How does a small protein grip a surface that is part bare backbone, part grease? This site on anti-sigma F factor offers a strand edge with hydrogen-bonding groups to satisfy, beside helices bearing aromatic, aliphatic and polar side chains. A 63-residue minibinder meets it with its third strand and its helix.

Target sequence: MEYTNMMELNFLSKSQNESFARTVVAAFAAQLDPTIEEIADIKTAVSEAVTNCIIHGYENKIGIITIKAFISGNKITIEVIDEGKGIEDIEKAMQPLFTTRLEEERAGMGFTVMQTFMDELEVESTPGKGTLVRMTKYIGSDK

Starting binder: RRRRLRVEEDDNRFTFELEQDDGAISVRVRIFASDDDGDDPSSRRRALRIFRLIVAAAREFFR

Here is the predicted structure of the unmutated complex.
Amino acid sequence: MEYTNMMELNFLSKSQNESFARTVVAAFAAQLDPTIEEIADIKTAVSEAVTNCIIHGYENKIGIITIKAFISGNKITIEVIDEGKGIEDIEKAMQPLFTTRLEEERAGMGFTVMQTFMDELEVESTPGKGTLVRMTKYIGSDK
Amino acid sequence: RRRRLRVEEDDNRFTFELEQDDGAISVRVRIFASDDDGDDPSSRRRALRIFRLIVAAAREFFR
């Protein structure tokens, strides 16, 4: 991955660390002089991705979450990585909300939220090995 | 409860770690600046400034 600079953040999957993680990513993104709306979009998407690690990846057990961020030009790429249980059916997990099942509505993975606020979304997951969510945003452009 | 925050500033690598009272590292941040001694020294300076803001935020967050 080409970059002007990058960061790597590792933290235990606790709510206080998640709150700090959003602050770290926002501070790092500030190098691109984003608007307040662009910063809020990034923070929301990161929160959804980290919540997936906590709820779905680690099932509320303590695990390590890694966030990598790369800046190149006006582009920031953010990878959120867990080593939890992974996703058995990525296509189903990434579908827009279609179900009437209450459990699925409450446990939704927030990929639609991430796609709404970020310009690109990629998911790599292996059951039993963990999940990588890659999000990309172009600061100051129409995409 | 006492938590140790370790900070290291090297050429183009800036690291901090937050150690829990049981010795485990609960948070680690590393920032890598490219070309910090090349054609754009402001890139390293900007990365260092952001790193120090993050450290200051960490001291407040984990006070």

All structures and outcomes here are computed predictions, not measurements. Each mutant carries edits to the binder and is compared with the parent, the best design so far.

Binder S26 and F32 pair backbones with target L12 and M6, while A57 grazes target F20 and T23. Is it true that S26R, F32P and A57L together would impair recognition?

Result: True, predicted recognition is badly impaired, and no reliable pose emerges. Proline lacks the backbone NH used in strand pairing, which may contribute, but no edit can be singled out.

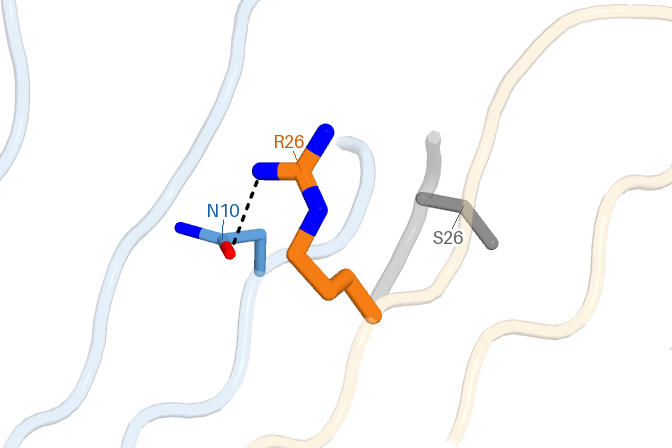
S26R near target N10, with the old binder laid onto the new pose; the old side chain is gray, the new orange and target residues blue. Dashes in these pictures mark polar contacts in a single prediction; a bond that most other predictions lack is treated as absent in the text.

Binder I31 rests against target F28. Good or bad for binding: I31Y?

Result: Very bad, the prediction says. The binder cannot be placed with confidence, perhaps because tyrosine's large, polar-tipped ring does not fit this hydrophobic spot.

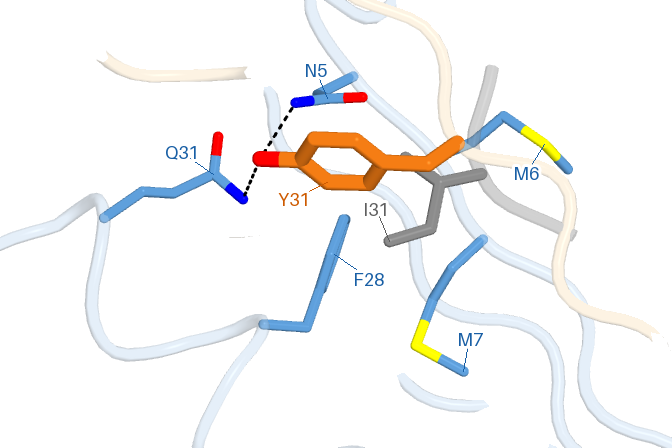
I31Y among target N5, M6, M7, F28 and Q31.

Binder R28, F32 and S34 pair with target N10, M6 and T4, and F62 touches target Q16 and F20. After R28D, F32W, S34N and F62T, is binding more or less avid?

Result: Far less avid, as modelled. W32 spreads across target M6 to E8 and N34 bonds to target Y3, but T62 makes no lasting contact. Losing that aromatic packing, or placing an acid near target E8, could outweigh the gains.

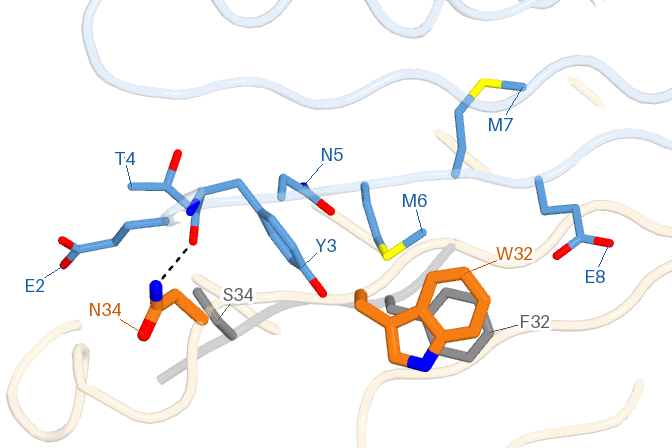
F32W and S34N along target residues E2 to E8.

Binder S26 pairs with target L12, R46 touches target Q31, and F61 covers target S19 and F20. Do S26T, R46L and F61D make a weaker or stronger partner?

Result: Apparently neither, by prediction, so the parent stays. T26 and L46 preserve the old contacts, and D61 still meets target F20 while adding a backbone hydrogen bond to target Q16, which may explain the tolerance.

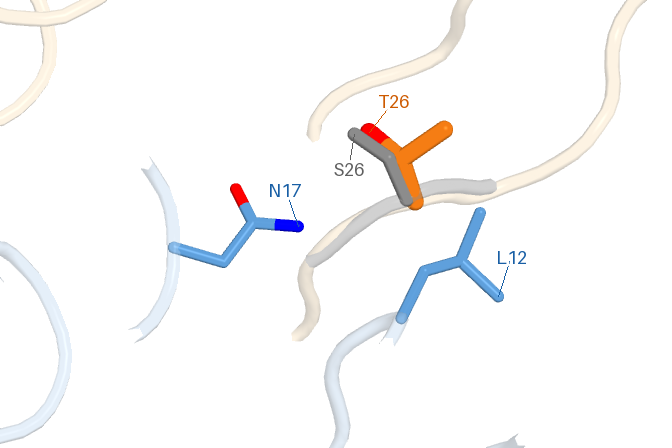
S26T with target L12 and N17.

Binder V29 and A58 touch target V24 and F20, while F32 and S34 pair with target M6 and T4. Would you keep or drop the mutant with V29I, F32L, S34L and A58S?

Result: Drop it; predicted binding suffers. I29 additionally reaches target L9, but the backbone bonds to target N10 and L12 disappear. Frayed pairing or a polar serine against target F20 may be responsible.

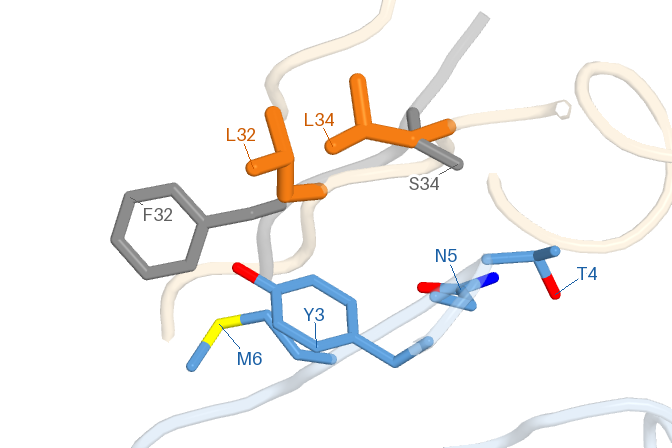
F32L and S34L beside target Y3, T4, N5 and M6.

Binder V29 touches target V24, R30 makes backbone and salt-bridge contacts with target E8, and F61 covers target S19 and F20. V29I, R30V and F61H would impair recognition: true?

Result: Not true; predicted recognition improves slightly, and this becomes the parent. I29 switches to target L9, V30 keeps the backbone bond, and binder R28 takes over the salt bridge. H61 stays on target F20 while hydrogen-bonding to target N17 and the Q16 backbone. Any of the three edits might contribute.

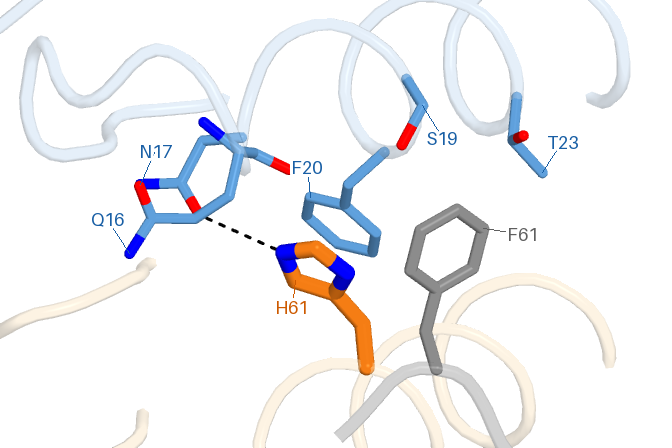
F61H with target Q16, N17, S19, F20 and T23.

Binder H61 now engages target Q16, N17 and F20. Good or bad for binding: H61V?

Result: Bad, according to the prediction. Valine only brushes target F20, and its side chain cannot hydrogen-bond, suggesting that histidine's polar ring earns its place.

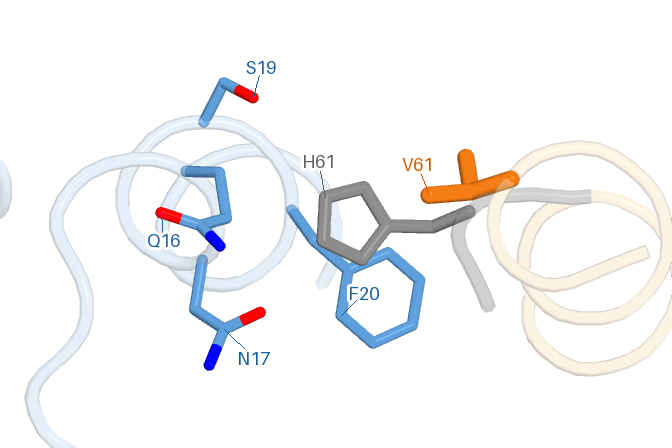
H61V facing target Q16, N17, S19 and F20.

Binder A33 skims target T4 and N5, I54 lies on target V24 and A27, and A58 and the hydrogen-bonding H61 share target F20. After A33Q, I54W, A58F and H61S, is binding more or less avid?

Result: Far less avid, by computation, with no dependable pose. Two large new rings may crowd the helix off the target, though the four effects cannot be separated.

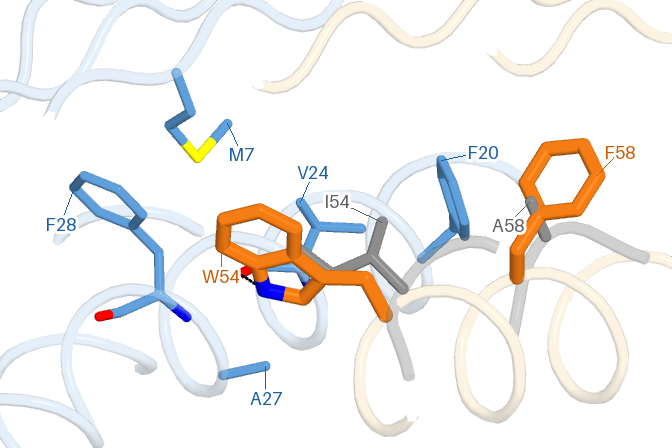
I54W and A58F with target M7, F20, V24, A27 and F28.

Binder S26 grazes target N10 to L12, S34 sits on target Y3 and T4, and H61 engages target Q16, N17 and F20. Do S26L, S34L and H61L make a weaker or stronger partner?

Result: Weaker, the model suggests. L26 meets target L12 and L34 retains serine's contacts, but L61 keeps only target F20. As with valine, the missing histidine hydrogen bonds are a plausible cost.

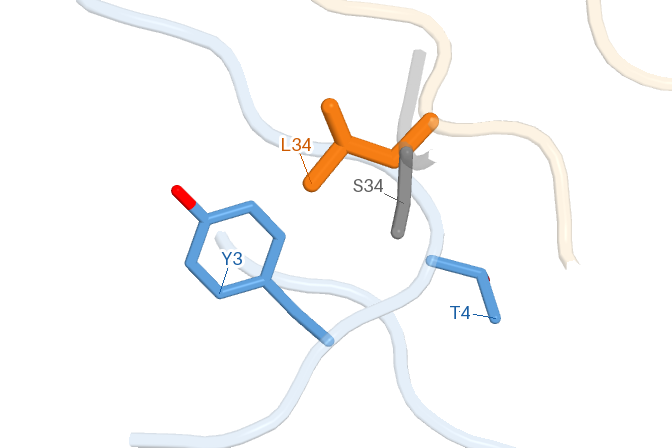
S34L beside target Y3 and T4.

Binder A24 has no lasting contact, I31 skims target M6, M7 and F28, and F32 pairs with target M6. Would you keep or drop A24S, I31V and F32P?

Result: Either way; predicted binding hardly moves, and the parent stays. The pose shifts: S24 pairs with target L12, P32 rests on target N5, and V31 makes only glancing contacts. New pairing seems to compensate for what is lost, so this proline can be accommodated.

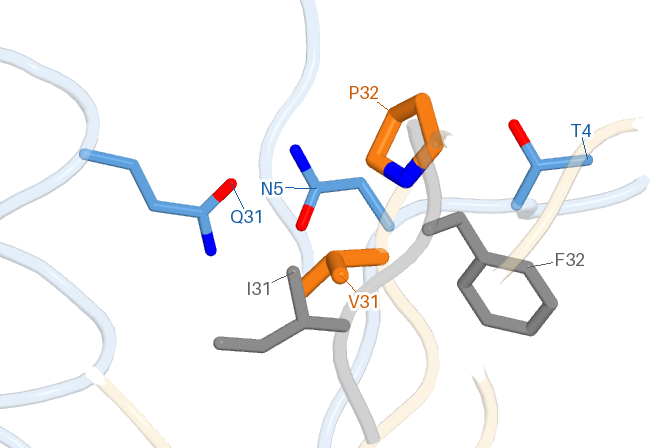
F32P and I31V near target T4, N5 and Q31, with the old binder laid onto the new pose.

Binder S43 just reaches target T4. S43H would impair recognition: true?

Result: Not true; predicted recognition stays steady, and the edit is left behind. H43 merely brushes target N5, probably too lightly to matter.

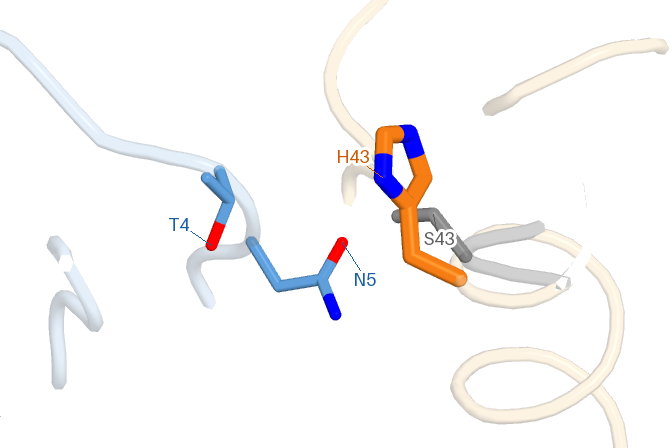
S43H near target T4 and N5.

Binder A58 sits against target F20. Good or bad for binding: A58F?

Result: Very bad, as computed. F58 still meets target F20, but the binder shifts, losing R28's bonds to target E8 and N10 and I29's contact with target L9. The long, rigid ring probably cannot fit the parent's pose.

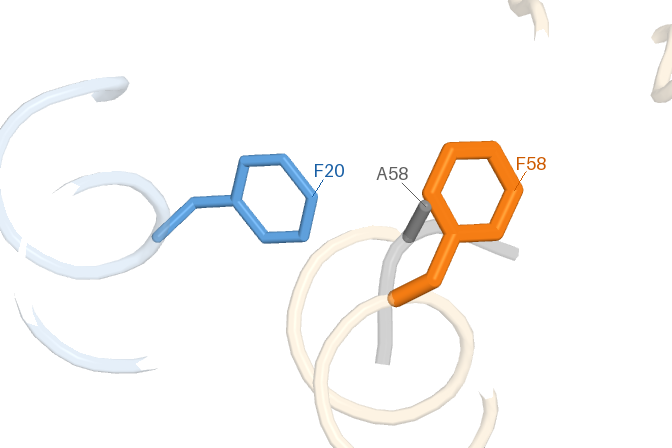
A58F with target F20.

Binder I50 lies on target A27 and Q31. After I50A, is binding more or less avid?

Result: More avid, the prediction says, making this the parent. A50 keeps target Q31, while binder I31, R46 and A47 gain packing against target F28, Q31 and N5, respectively. A smaller side chain may let its neighbors settle closer.

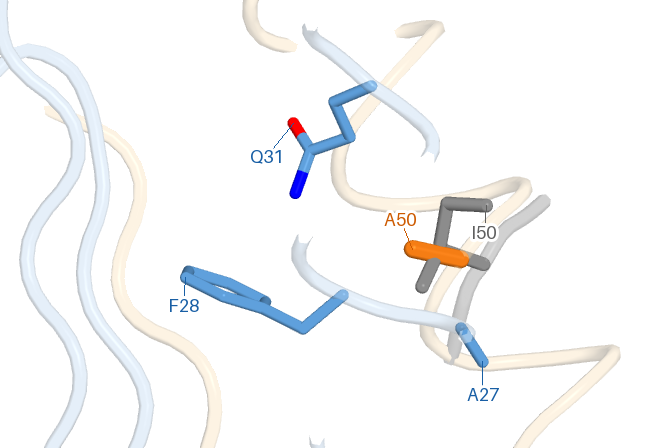
I50A with target A27, F28 and Q31.

Binder V30 pairs backbones with target E8. Does V30R make a weaker or stronger partner?

Result: Apparently neither, as modelled, and valine stays. R30 regains its salt bridge to target E8 as binder R28 loses its own, which looks like an even trade.

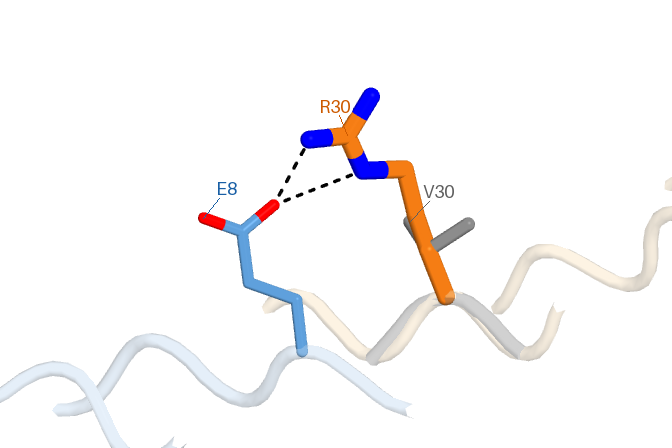
V30R with target E8.

Binder A24 and L53 lack lasting contacts, S43 grazes target T4, N5 and Q31, and R46 touches target Q31. Would you keep or drop A24T, S43N, R46L and L53V?

Result: Keep them; predicted binding improves, and all four enter the parent. N43 makes a backbone hydrogen bond to target N5, L46 holds target Q31, and V53 reaches target A27, while T24 stays free. The helix may sit more snugly, but no single edit can claim the gain.

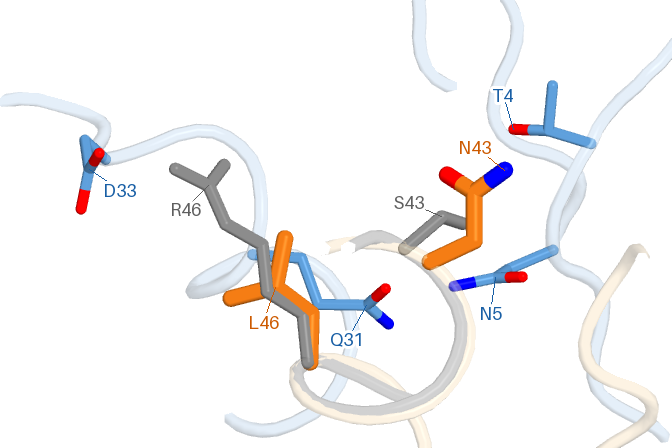
S43N and R46L near target T4, N5, Q31 and D33.

Binder A58 still rests on target F20. A58I would impair recognition: true?

Result: Not true; recognition is predicted to improve, and the edit is carried forward. I58 stays on target F20, and binder T24, S26 and R28 gain contacts with target K14, L12 and N10. Isoleucine plausibly fills space that alanine leaves empty, without the displacement seen with phenylalanine.

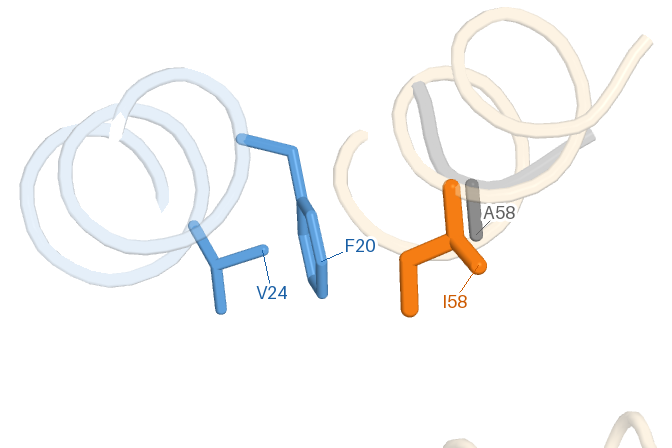
A58I with target F20 and V24.

Binder I29 nestles against target M7 and L9. Good or bad for binding: I29F?

Result: Neither, by prediction, so isoleucine stays. F29 adds target V24, but contacts made by binder I31, N43 and L46 are lost, perhaps cancelling the benefit.

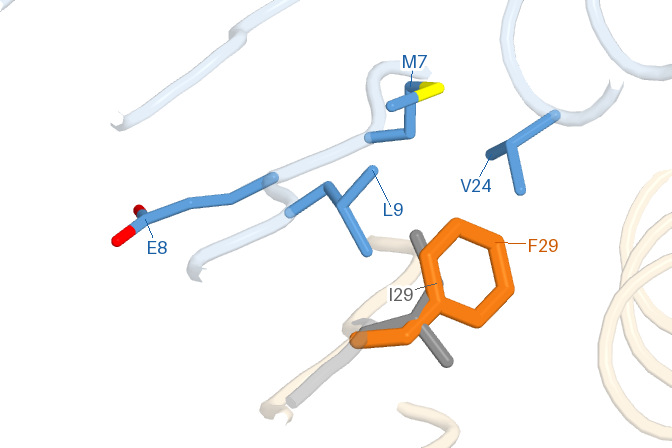
I29F with target M7, E8, L9 and V24.

The best design overall carries A24T, V29I, R30V, S43N, R46L, I50A, L53V, A58I and F61H. Its interface is confidently modelled, and it is predicted to bind far better than the start.

Final binder: RRRRLRVEEDDNRFTFELEQDDGTISVRIVIFASDDDGDDPSNRRLALRAFRVIVAAIREHFR

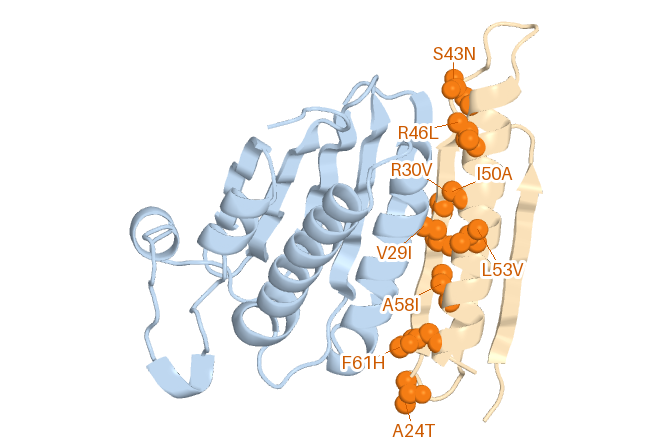
The final complex, with the target pale blue, the binder pale orange and side chains that differ from the start as orange spheres.

What does this target want from a binder? The predictions favor a paired strand, with binder positions 28, 30, 32 and 34 bonded to the backbone of target N10, E8, M6 and T4. One arginine, at 28 or 30, appears enough for target E8. Hydrophobic side chains at 29 and 31 cover target M7, L9 and F28; isoleucine suits both, and 29 also accepts phenylalanine.

On the binder's helix, they favor carefully sized packing: alanine at 50 against target F28 and Q31, isoleucine at 54 over target V24 and A27, and isoleucine at 58 on target F20. Binder H61 and F62 also meet that ring, with histidine adding hydrogen bonds to target Q16 and N17. Binder N43 and L46 contact target N5 and Q31, though their benefit appears only within a group of edits.

The predictions disfavor tyrosine at binder position 31, phenylalanine at 58, and trading H61 for an aliphatic residue. Added bulk appears useful only where it fits without disturbing the strand pairing.